The target was a helix-turn-helix domain protein.

Target sequence: MEVGKRLRRLRQKKKETITRVSLAVKVAPSTLTAYELGDRTPRDDVKKRIAKYYGMTVEDIFFK

Starting minibinder sequence: SETLEEIMAKFRNGVSDFLEAIQEGSEEEGAKERSLREAFQAFLRVNPELAIRQARDFIDAVAGSSRLSRRFAQFVEDVKREVGLEQ

In silico complex, binder last:
Amino acid sequence: MEVGKRLRRLRQKKKETITRVSLAVKVAPSTLTAYELGDRTPRDDVKKRIAKYYGMTVEDIFFK
Amino acid sequence: SETLEEIMAKFRNGVSDFLEAIQEGSEEEGAKERSLREAFQAFLRVNPELAIRQARDFIDAVAGSSRLSRRFAQFVEDVKREVGLEQ
């Protein structure tokens, strides 16, 4: 599964909005949207915050 | 009445939902567009400069997809016209 689509599915599974998740992982809402649509790739520090937020490893989300 | 924070949140969530619907070819695209239109109209009426800036942030964020960025940019211009910000 494409990484952006995986991020979107994780957020949807938790029933969370773009606004809430972007605040939690410290990126702009537009930036998180771009990550989920596959238009941008997060930097390593952002990858770690996303993984921590979802209770997963960076490898599980971004490398399979 | 809604606060600016509530209006902004509805806009941001609406843009994300609309762009996803376009990308996936969802049957819900029309409904997402209508919902976003209402949210953006409200935002433009309360704080037009901030609304336009946040809309442009999303356009720039998805510039890697010409289809998504152009479709959303056209939507933004259409709604600005509807509320009297252009012409």

All structures and binding outcomes described here were computed, and none were measured.

The first variant had leucine in place of Glu20, in binder helix 1, and was predicted to bind better than the starting design. Glutamate had formed a salt bridge with target Arg8 and a hydrogen bond with target Gln12. Leucine gave these up and packed against target Arg8, Glu36 and Leu37, while binder Ser16 and Val62 picked up target Thr33 and Leu37, respectively. The added packing apparently outweighed the lost polar bonds, and this variant became the reference.

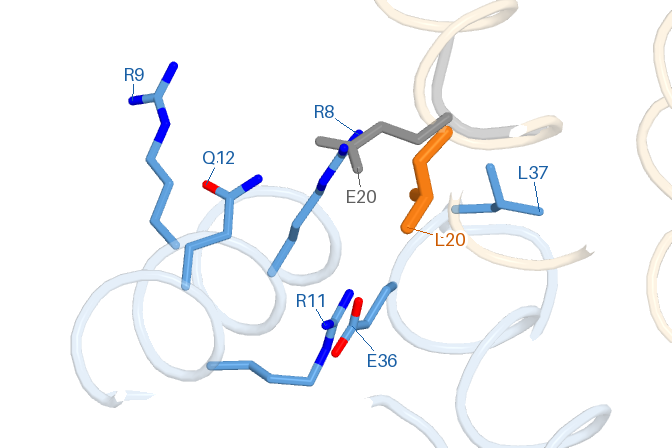
Leucine (orange) in place of binder Glu20 (gray), with target residues including Arg8, Gln12, Glu36 and Leu37 in blue. Only one of the repeated predictions is pictured each time, with dashes for its possible hydrogen bonds; some don't hold up in repeat predictions, and the text doesn't count them.

Per the model, tyrosine in place of Ala9, tryptophan in place of both Leu20 and Asp60, and methionine in place of Gln23 probably impaired recognition severely. The new helix 1 side chains reached more of the target, including its Met1, Lys5 and Thr17. However, hydrogen bonds to target Thr33 and to the backbones of target Thr19 and Leu37 disappeared, suggesting that extra bulk could not replace them.

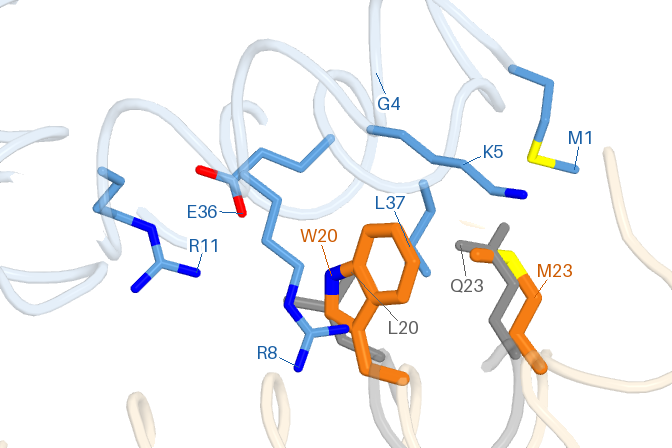
Tryptophan in place of binder Leu20 and methionine in place of Gln23, with target Met1, Lys5, Arg8 and Leu37.

Leucine in place of Asn13, in helix 1, was expected to weaken binding greatly. Asparagine had rested against target Thr17 and Thr19, hydrogen bonding to the latter's side chain and backbone. A leucine side chain cannot make such bonds, which may explain why the variant could not be placed reliably on the target.

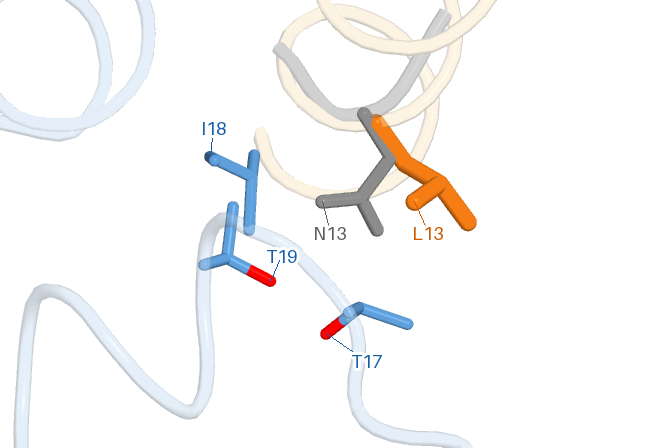
Leucine in place of binder Asn13, overlaid on the earlier pose, with target Thr17, Ile18 and Thr19.

With aspartate in place of Asn13, the design was predicted to be about as good a binder as the reference. Aspartate, similar in size and still able to accept hydrogen bonds, kept both bonds to target Thr19, though it no longer packed against that residue. It was not carried forward.

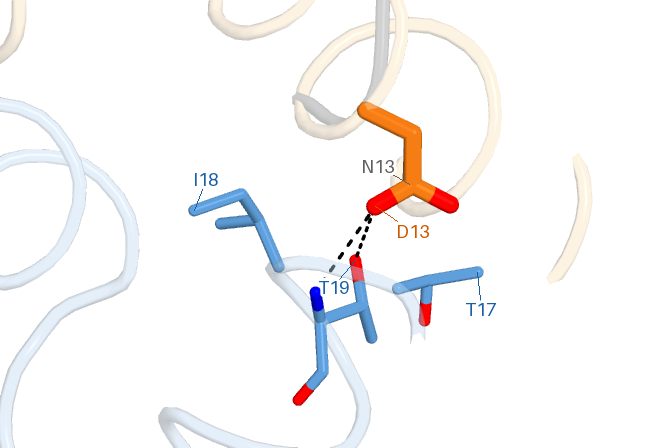
Aspartate in place of binder Asn13, with target Thr17, Ile18 and Thr19.

Tyrosine in place of Leu19 together with serine in place of Phe58 probably damaged recognition badly, according to the model. Leucine, in helix 1, had contacted target Leu37, and phenylalanine, in helix 3, had covered target Pro29, Ser30 and Thr33. No dependable binding arrangement emerged, perhaps because both hydrophobic contacts were disturbed at once.

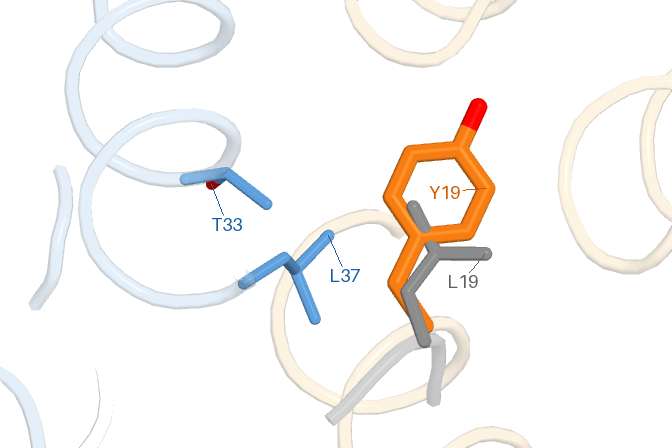
Tyrosine in place of binder Leu19, with target Thr33 and Leu37.

Glutamate in place of Asn13 with glutamine in place of Asp60 was expected to weaken binding sharply. The longer glutamate bonded to the backbones of target Ile18 and Thr19 but lost the threonine's side chain, while binder position 60 still only grazed target Arg40. Contacts with target Thr33 and Glu36 were also lost along helix 1, which may have been nudged out of position.

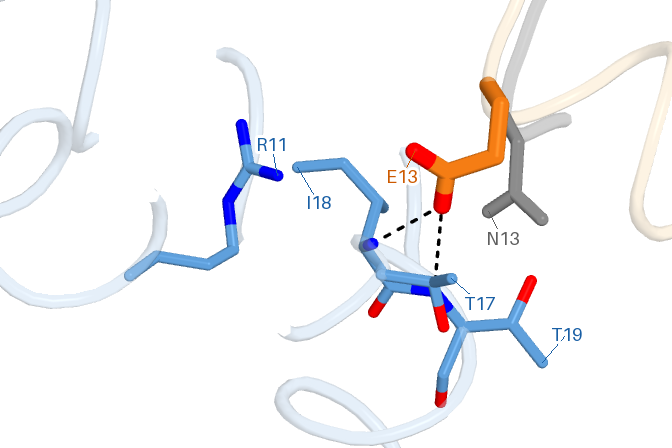
Glutamate in place of binder Asn13, with target Arg11, Thr17, Ile18 and Thr19.

The variant with glutamate in place of Arg12 and histidine in place of Phe58 was modelled as a worse binder than the reference. Glutamate, in helix 1, kept the contacts with target Thr19 and Pro29. The smaller, more polar histidine ring retained target Ser30 but not Pro29 or Thr33, and binder Val62 lost target Leu37. Reduced packing or the charge reversal could have been responsible.

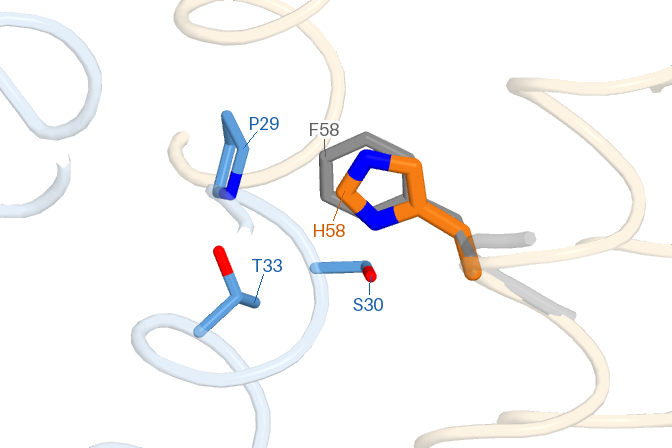
Histidine in place of binder Phe58, with target Pro29, Ser30 and Thr33.

Per the model, lysine in place of Leu19, serine in place of Asp57, alanine in place of Asp60 and asparagine in place of Gly64 probably impaired recognition greatly. The variant had no trustworthy placement. Of the replaced residues, only leucine had made substantial contact, so a charge beside the target's hydrophobic Leu37 was a plausible, unproven cause.

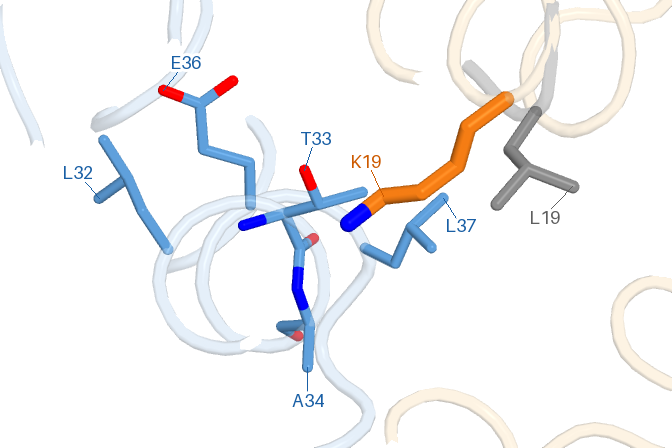
Lysine in place of binder Leu19, overlaid on the earlier pose, with target Thr33, Ala34 and Leu37.

Tyrosine in place of Leu19, this time alone, was expected to weaken binding greatly. The ring still lay against target Leu37, but binder Val62 no longer did. The larger side chain may have crowded the spot where both binder helices met the target.

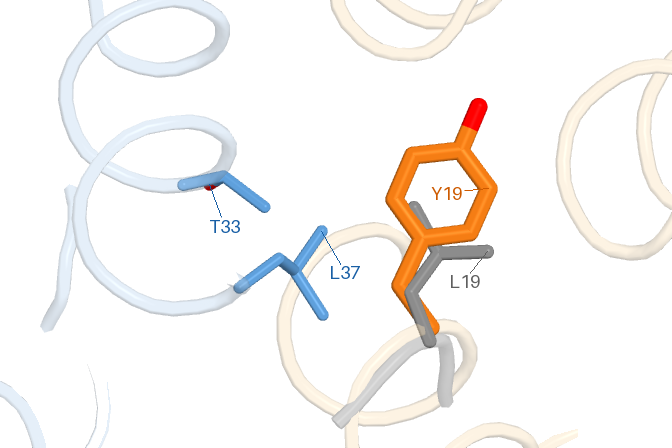
Tyrosine in place of binder Leu19, beside target Thr33 and Leu37.

Phenylalanine in place of Leu19 gave a far worse predicted binder than the reference. It too touched target Leu37 while binder Val62 lost that contact, and binder Leu20 also lost target Glu36. Since phenylalanine lacks tyrosine's hydroxyl, the bulk or shape of the ring was the likelier problem in both.

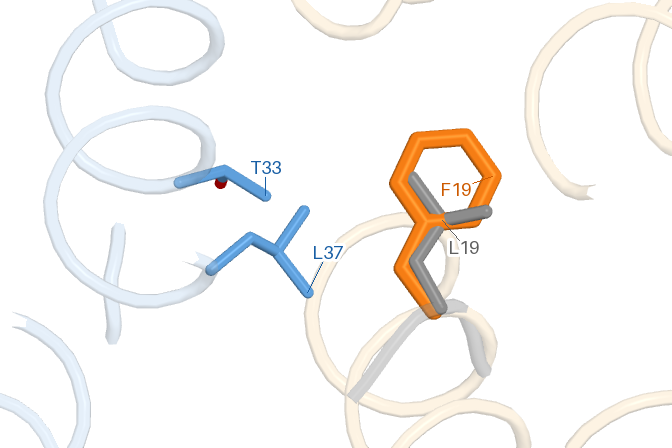
Phenylalanine in place of binder Leu19, with target Thr33 and Leu37.

In the model, phenylalanine in place of Leu19 plus isoleucine in place of Ala61 probably impaired recognition severely. Alanine, in helix 3, had sat against target Ser30, and the variant found no convincing bound position. A branched side chain might not have fitted there, but phenylalanine alone had already been very costly, so isoleucine's share was unclear.

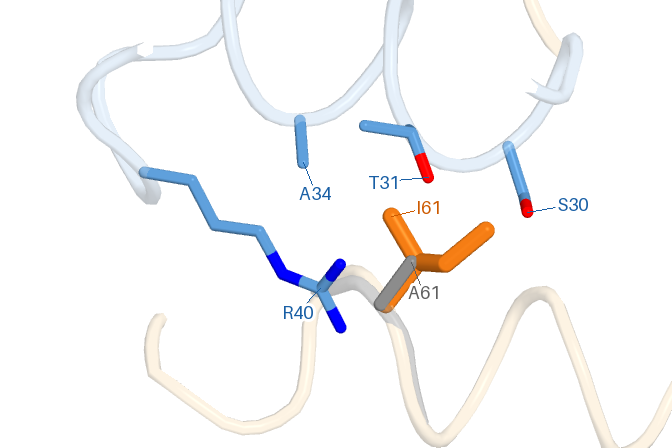
Isoleucine in place of binder Ala61, overlaid on the earlier pose, with target Ser30, Thr31, Ala34 and Arg40.

Serine in place of Thr3 with histidine in place of Arg12 was expected to improve binding. Binder position 3, in a loop, had no lasting target contact before or after. The more compact histidine stayed against target Pro29 but left Thr19, and binder Leu19 lost its packing on target Leu37. These contacts did not explain the gain. The variant became the reference, with both substitutions added to Leu20.

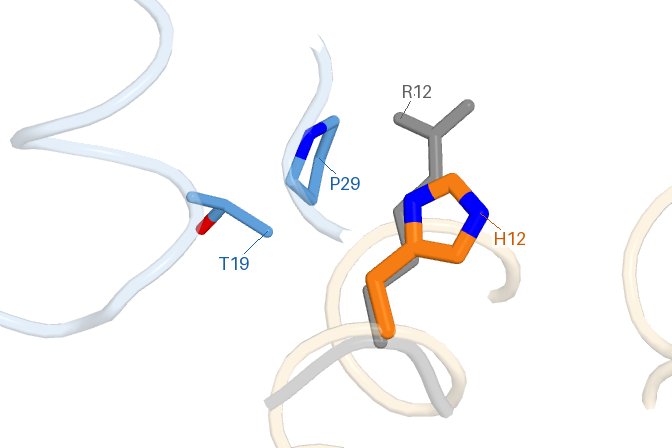
Histidine in place of binder Arg12, with target Thr19 and Pro29.

Aspartate in place of Asn13, tried on this new reference, gave a far worse predicted binder. Here asparagine had also bonded to the backbone of target Ile18. Aspartate kept the hydrogen bonds to target Thr19 but lost the Ile18 bond and the packing on Thr19. Binder Leu19 regained target Leu37, while the backbone of binder Leu20 lost a bond to target Arg8. The earlier tolerance of aspartate apparently depended on the surrounding sequence.

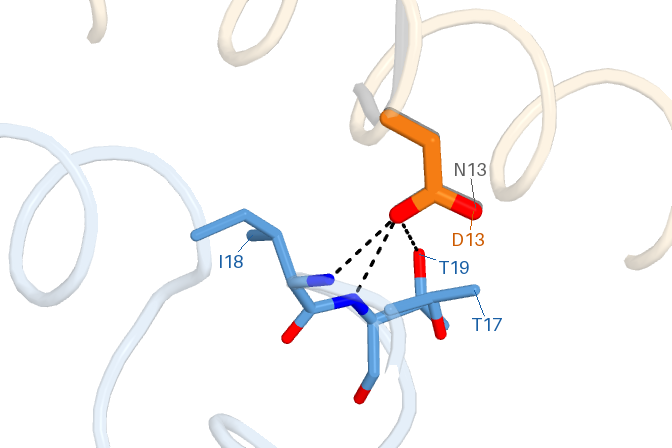
Aspartate in place of binder Asn13, beside target Thr17, Ile18 and Thr19.

Per the model, serine in place of Ala9, glutamate in place of Leu20, histidine in place of Phe58 and lysine in place of Ser65 probably enhanced recognition. Lysine, in a loop, kept the backbone bond to target Asp39 and added packing on target Gly38 and Asp39. Binder Ser16 gained hydrogen bonds to target Arg8 and Arg11, and binder His12 reached target Ile18, while Ser9 remained at the binder's fringe. Meanwhile, glutamate touched only target Arg8, the new histidine touched only target Ser30, and binder Asn13 lost target Thr19. The gains seemingly outweighed the losses, though no single substitution could be credited. All four were carried into the new reference.

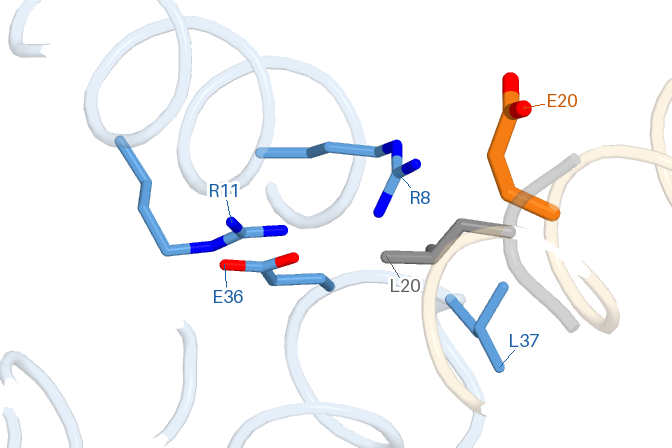
Glutamate in place of binder Leu20, with target Arg8, Arg11, Glu36 and Leu37.

Isoleucine in place of Lys65 was expected to weaken binding. The backbone bond and packing with target Asp39 survived, and binder Glu20 gained a salt bridge to target Arg8, but contact with target Gly38 was lost. A long, flexible, positive side chain probably suited this acidic target loop better than a branched hydrophobic one.

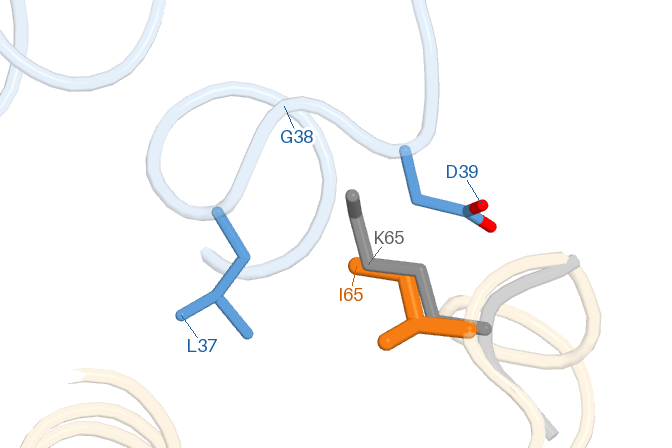
Isoleucine in place of binder Lys65, with target Leu37, Gly38 and Asp39.

The variant with aspartate in place of Asn13, glycine in place of both Gln23 and His58, and tyrosine in place of Asp60 was computed to be a far worse binder than the reference. Aspartate preserved asparagine's contacts, and tyrosine made no stable ones. The glycines removed a hydrogen bond to the backbone of target Leu37 and most of position 58's contact with target Ser30, and binder Lys65 lost target Gly38. Glycine may also have loosened both helices, but the effects could not be separated.

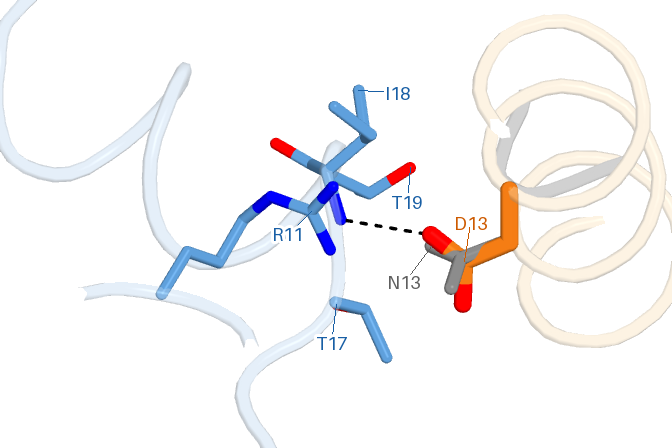
Aspartate in place of binder Asn13, with target Arg11, Thr17, Ile18 and Thr19.

The best design was therefore the reference carrying Ser3, Ser9, His12, His58 and Lys65, with its original Glu20 restored. It was predicted to bind far better than the start, through a confidently modelled interface.

Final sequence: SESLEEIMSKFHNGVSDFLEAIQEGSEEEGAKERSLREAFQAFLRVNPELAIRQARDHIDAVAGKSRLSRRFAQFVEDVKREVGLEQ

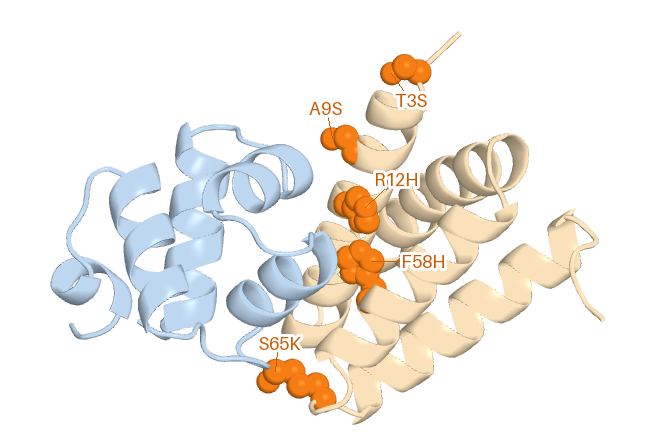
The final complex, with the target pale blue, the binder pale orange and side chains that differ from the start as orange spheres.

Overall, the predictions favored a largely polar helix 1 face. Binder Asn13 met target Thr17 and the Ile18 backbone, His12 lay against target Ile18 and Pro29, and Gln23 bonded to the target's Leu37 backbone. The target's basic patch of Lys5, Arg8 and Arg11 was served by binder Ser16 and the acidic Asp17, Glu20 and Glu24, although leucine at position 20 had been preferred in the starting context. Binder Leu19 supplied an aliphatic contact with target Leu37.

In helix 3, the favored design set His58 and a small Ala61 against target Ser30, and Val62 against target Ala34. Beyond them, the backbones of binder Gly64 and Lys65 bonded to target Asp39, with lysine preferred to isoleucine. Both histidines were supported only in combination with other substitutions. The predictions argued against aromatic rings at binder position 19 and against replacing Asn13, where even aspartate was tolerated in only one context. Less directly, they disfavored a charge at position 19, serine or glycine at position 58, and several bulky additions at once.